# Substitutions in a minibinder against nucleoside 2-deoxyribosyltransferase

The surface covered by this binder combined strand residues, parts of helices and several loops, including a proline-rich stretch near the N terminus. It belonged to the nucleoside 2-deoxyribosyltransferase of Candidatus Saccharibacteria.

Target sequence: MNSTPPATPPAVFCSYAFTGEDEAVVRARMRTVVAALEQVGCAVYCNLFDPAWPSYHTPGEFIRRALSVLPQYDMVLVIQASSRRSEGMLMEVGAALALGKPIVLAQHHSVGQQSYLSDKLIATRTEVWRSEAELPAVVQRLVSNDSEICQL

Starting binder, 89 residues: MSWSRLLYRVYQSAKKAHESEAHRRALERAKRETLEETGGDPEVAEALEDFVRAYARLVRKGEGDEEARFNLNQARARFRHILRKFFSR

Co-folded model of the target and the binder:
């Protein structure tokens, strides 16, 4: 019988689309996502809540900061709310693949088959969500299979 | 002792250190154990102290303080990463 193993939930890097989206909607969604991940003990990176945010002047600065942070995280969670292509999200996904970081995808049902991010060679696990109310449970399930990172 | 057990003990004791003297002493023991198990490695020591300090700040500011939460998340992720690296050598 395993004694209670240490609960060391993963450090999770969040990737999401911002450009061309309603900022208030994206902020509310990501606040909900971050809170849900923190509730199950994850350390979470989401650049929307980085207090250095006002110091970034170009899109390149955002992506360089993200790439400097990513090596410290165990996995990437992608929140895909539409089929709209996001250059920043795709660069973060590409970096995660290059670094060997597991990627999990929370995909809105409206995306359907319009995105290749659900390909299992990219995202090892995908869950579909329909409403904002579902997201806390969806993201908690997506990261819970990695809660025992010390297992490999 | 595994890196995940060290992390768990520091995290849980830091979370509860403000609640009682017994929890504060548990944090002190977890910190000492971490430094002993890592031979006083300066990178581990720095990350450990940054994490403990960030947690104490969150407690003082309150769980709703977004900057303190963000900073704690970053310090925790870094401490976790550095511990894993140390034990993978």

The binder's fourth helix lay across target A43, V44 and Y45, forming salt bridges to R31 and E38 at one end and D74 at the other. Its first helix touched target P6 and T8. All structures and outcomes here were predicted by a model, so real binding may differ.

## N71Y

Binder N71, on the fourth helix, only grazed target P51. With tyrosine there, the variant scored above the start and became the working design. Y71 packed against P51, probably because an aromatic ring offers proline a broader face than a small amide does.

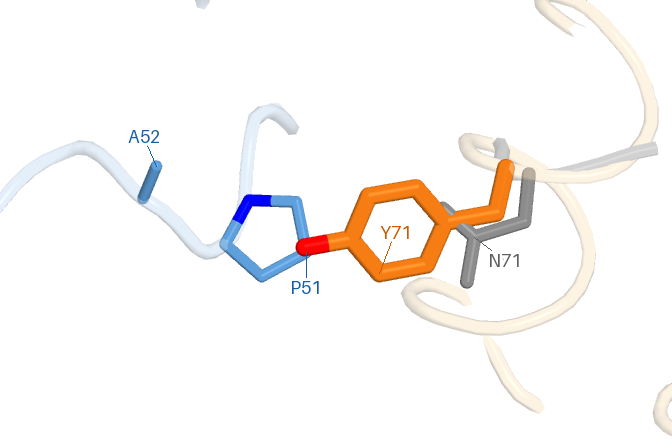
N71Y beside target P51 and A52, with the old side chain gray, the new one orange and target residues blue. In every panel, a dashed line is a polar contact in that particular model; the text follows the consensus of the predictions, so the two can differ.

## E66Q and R69N

Binder E66 and R69 formed salt bridges with target R31 and E38, respectively. When both became neutral amides, computed binding went down sharply, and the pair was dropped. Q66 hardly reached R31, and N69 had no lasting partner. Lost charge pairing was the likely cause, although the effects of the two substitutions could not be separated.

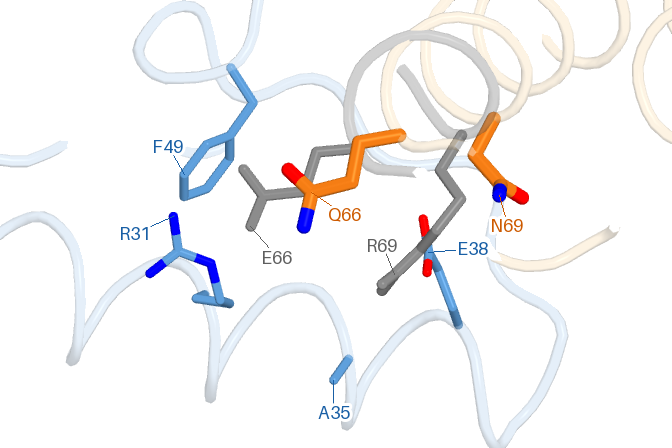
E66Q and R69N with target R31, A35, E38 and F49.

## Q74G and R84K

In the working design, binder Q74 rested on target Y45 and hydrogen-bonded to R65, while binder R84 paired with target D74. The modelled interface improved, and both substitutions were carried forward. K84 kept the salt bridge, whereas G74 merely brushed target Y73. Removing a side chain may have eased crowding, but the contacts did not explain the gain.

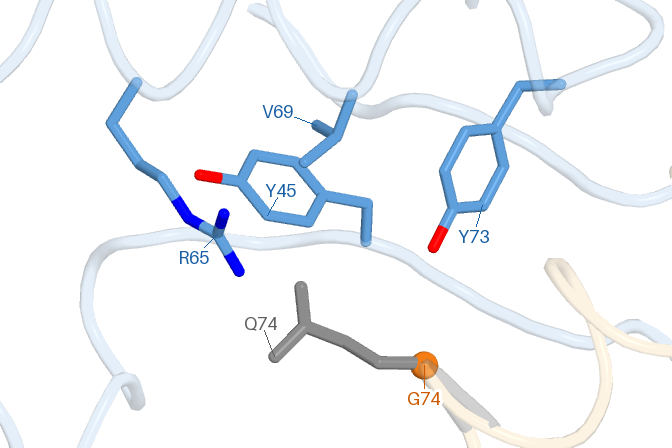
Q74G among target Y45, R65, V69 and Y73.

## A77F

Binder A77 placed its methyl group against target Y73. The phenylalanine variant scored far below the working design and was set aside. The model could not place it reliably on the target. Presumably the helix sat too close to the surface here to admit a ring.

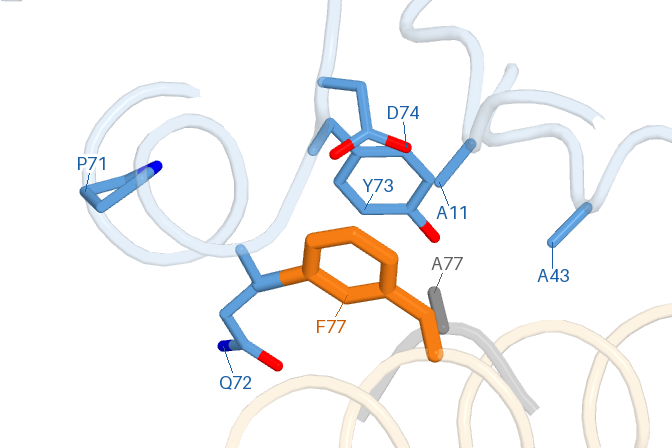
A77F near target A11, A43, Q72 and Y73.

## F70I and R76W

Binder F70 nestled among target Y45, F49, D50 and P51. Binder R76 touched target A43 and hydrogen-bonded to the backbone of G41 and C42. The modelled interface deteriorated severely, so neither substitution was kept. No dependable binding arrangement emerged. Isoleucine may have filled the aromatic site poorly, or tryptophan may have been too bulky beside the strand.

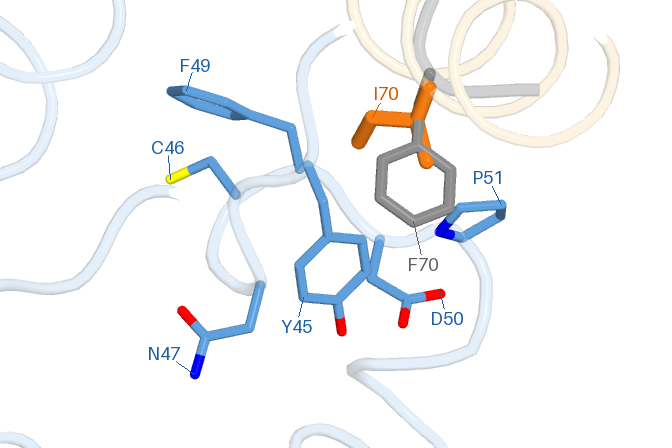
F70I with target Y45, F49, D50 and P51.

## Y71N and G74E

Binder Y71 leaned on target P51, and G74 lay just within reach of target Y73. Restoring asparagine and introducing glutamate sent computed binding far down, and the working design stood. N71 gave up most of the proline contact, while E74 gained a salt bridge to target R65. That bridge apparently could not offset the lost packing, the cost of fitting a larger residue at 74, or both.

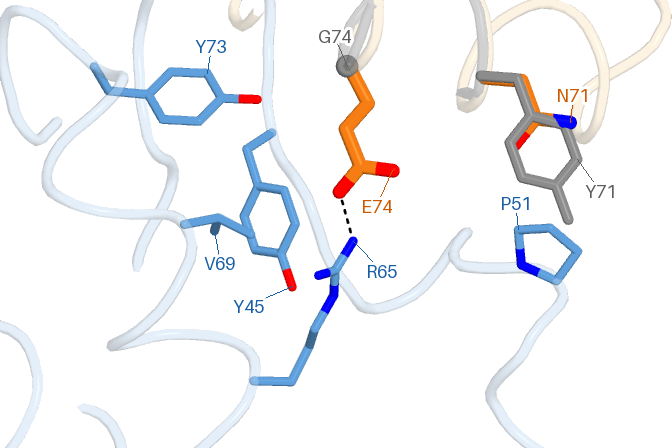
G74E and Y71N with target Y45, P51, R65 and Y73.

## R78Y

Binder R78 lay against target Q72. The tyrosine variant scored below the working design, so arginine stayed. Y78 still packed on Q72, and the contacts offered no clear reason for the decline.

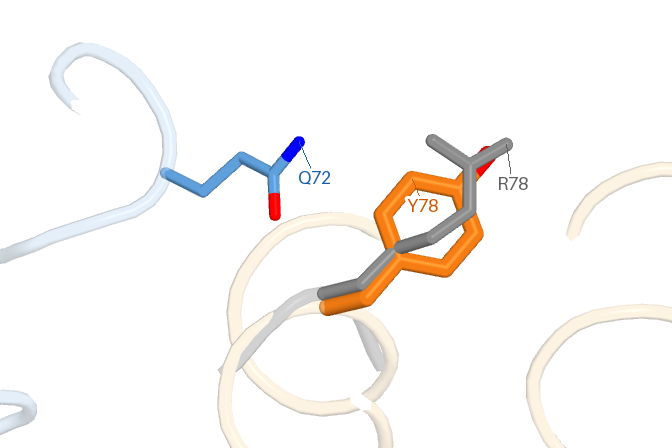
R78Y beside target Q72.

## E66W and A77Y

Besides its salt bridge, binder E66 packed against target R31 and F49, while A77 touched target Y73. Computed binding went down steeply, and the variant was discarded. Its position on the target was uncertain. A ring at 77 may again have been too large, though tryptophan also removed the charge facing R31.

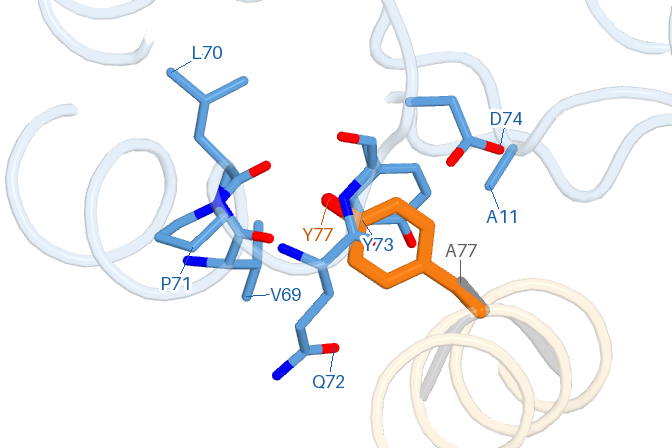
A77Y, with the variant laid onto the earlier design's pose, near target P71, Q72, Y73 and D74.

## E66D and H81N

Binder E66 reached target R31 and F49, and H81 rested on target Q72. With smaller residues at both positions, the modelled interface deteriorated greatly, and neither was retained. D66 kept the salt bridge but lost the packing on R31 and F49, while N81 still met Q72. Glutamate's extra methylene may therefore matter alongside its charge, although losing the histidine ring could also have contributed.

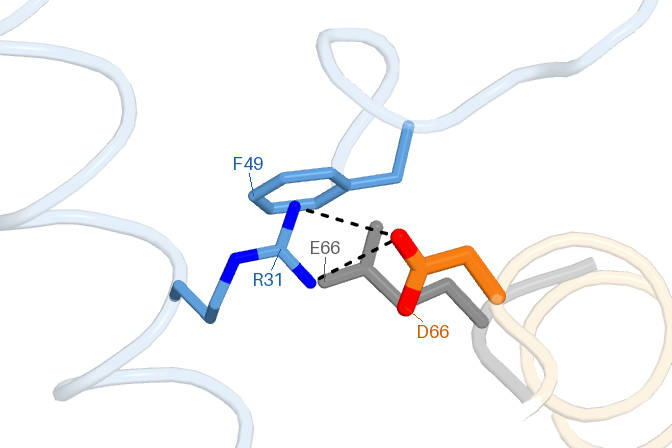
E66D with target R31 and F49.

## Y8F

Binder Y8, on the first helix, packed against target P6. Removing its hydroxyl left computed binding about the same, and the working design kept tyrosine. F8 made the same contact, suggesting that the ring was sufficient for it.

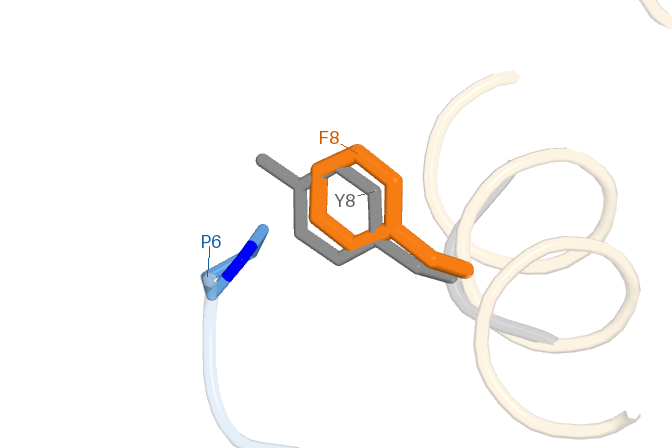
Y8F beside target P6.

## S4E and F70Y

Binder S4 skimmed target P5 and T8, while F70 occupied the patch formed by target Y45, F49, D50 and P51. The variant scored roughly level with the working design and was not adopted. E4 packed on T8, and Y70 preserved the ring's contacts while adding a hydrogen bond to D50. Such a bond may only repay the cost of taking polar groups away from water.

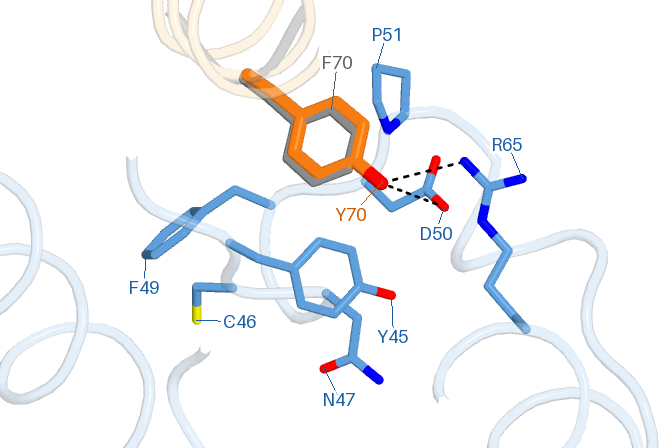
F70Y among target Y45, F49, D50 and P51.

## N73Q

Binder N73 hydrogen-bonded to target E38 and the backbone of V44, and packed against A43 and V44. Lengthening it by one methylene drove computed binding far down, so asparagine remained. Q73 kept those hydrogen bonds, but elsewhere binder E66, R76 and R80 lost contacts with target F49, C42 and P10, respectively. The longer side chain probably held its partners by shifting the helix.

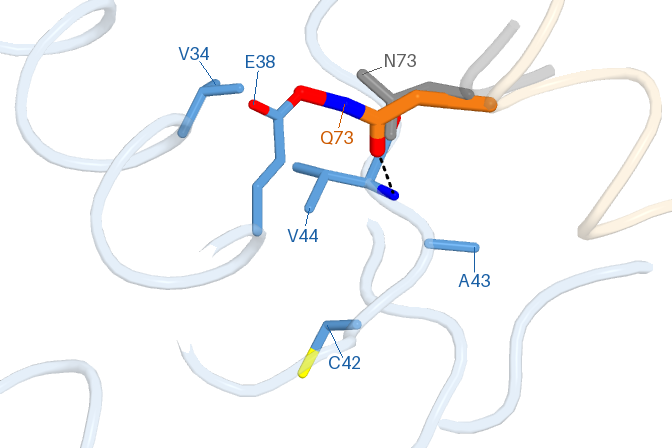
N73Q with target E38, C42, A43 and V44.

## S4W and N73I

Binder S4 made only glancing contact with target P5 and T8, whereas N73 was hydrogen-bonded to target E38 and V44. This variant scored far below the working design and was dropped. The prediction settled on no trustworthy pose. Isoleucine cannot make the amide's hydrogen bonds, a plausible cause, though the bulk of W4 could not be excluded.

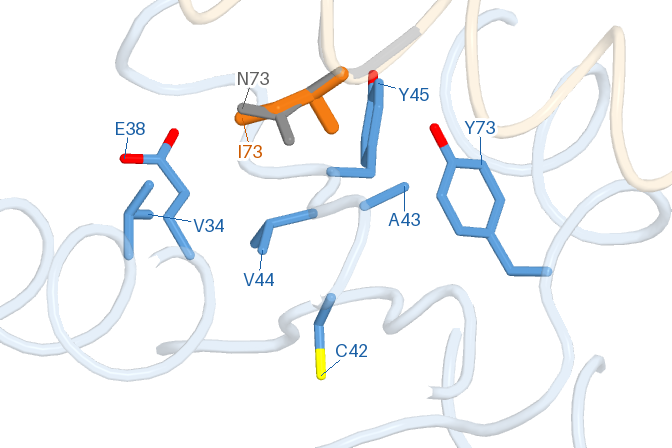
N73I, with the variant laid onto the earlier design's pose, near target E38, A43, V44 and Y45.

## Y8H and R76E

Binder Y8 covered target P6, and R76 touched target A43 while bonding to the backbone of G41 and C42. The modelled interface deteriorated, leaving the working design in place. H8 had no stable target contact, and E76 retained only the packing on A43. Weaker proline packing, or a negative charge near backbone carbonyls, might have been responsible.

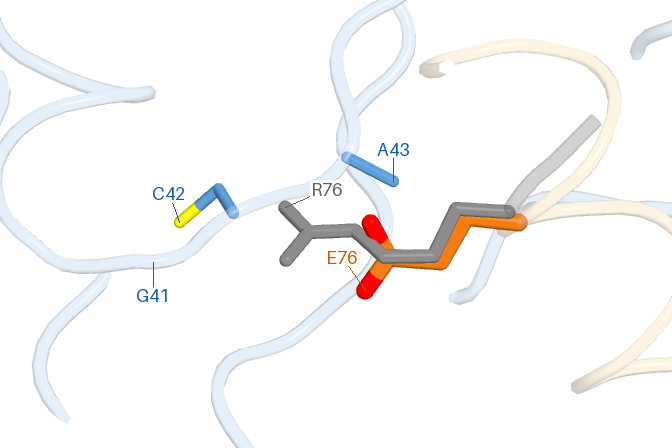
R76E beside target G41, C42 and A43.

## R76H

Binder R76, with its contacts to target G41, C42 and A43, was next replaced on its own. Computed binding went up, and histidine joined the working design. H76 packed on A43 without the backbone hydrogen bonds, so their loss alone was unlikely to explain the preceding result. Binder S4 gained packing on target T8, while binder N73 and R78 lost theirs on target A43 and Q72. A compact ring may have let the binder settle differently, but the contacts gave no firm explanation.

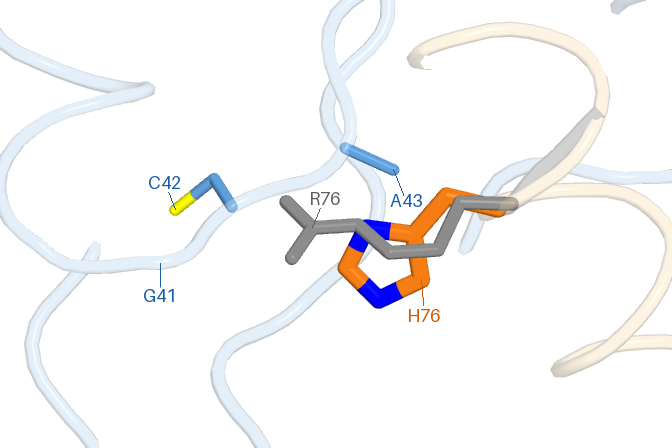
R76H beside target G41, C42 and A43.

## E66F and R78Y

Binder E66 still engaged target R31 and F49, whereas R78 now scarcely met target Q72. The variant scored far below the working design and was not kept. F66 touched R31 but lost the salt bridge and the F49 contact, and Y78 remained marginal. The missing charge was a likely cause, although R78Y alone had also been unfavorable earlier.

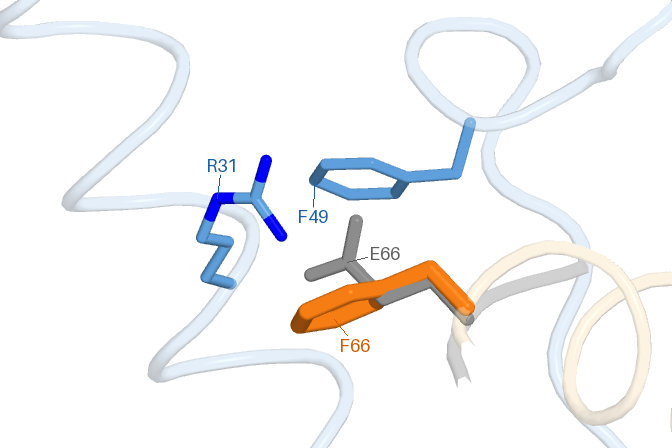
E66F with target R31 and F49.

## The final design

The best design carried N71Y, Q74G, R76H and R84K. It scored far above the start, and its interface was predicted with confidence.

Final sequence: MSWSRLLYRVYQSAKKAHESEAHRRALERAKRETLEETGGDPEVAEALEDFVRAYARLVRKGEGDEEARFYLNGAHARFRHILKKFFSR

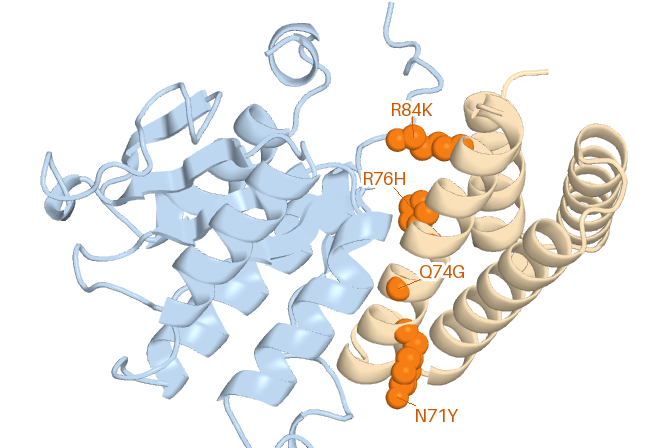
The final complex, with the target pale blue, the binder pale orange and side chains that differ from the start as orange spheres.

## What this target wants from a binder

The predictions favored a closely seated fourth helix. At its center, they preferred asparagine at binder position 73 for target E38 and V44, and alanine at 77 against target Y73. Phenylalanine or tyrosine suited binder position 70, and tyrosine at 71 added packing on target P51. Histidine did best at binder position 76, beside target A43. Glycine at binder position 74 was favored together with lysine at 84.

Around this center, the best models kept complementary charges: binder E66 for target R31, binder R69 for target E38, and binder R80 and K84 for target D74, although R80 was never varied. On the first helix, either tyrosine or phenylalanine at 8 served target P6.

The predictions argued against a large ring at binder position 77, a longer amide at 73 and tyrosine at 78. Every replacement of binder E66 also fared poorly, though always alongside another substitution. Overall, side-chain size and fit appeared to guide computed binding better than an added hydrogen bond or salt bridge did.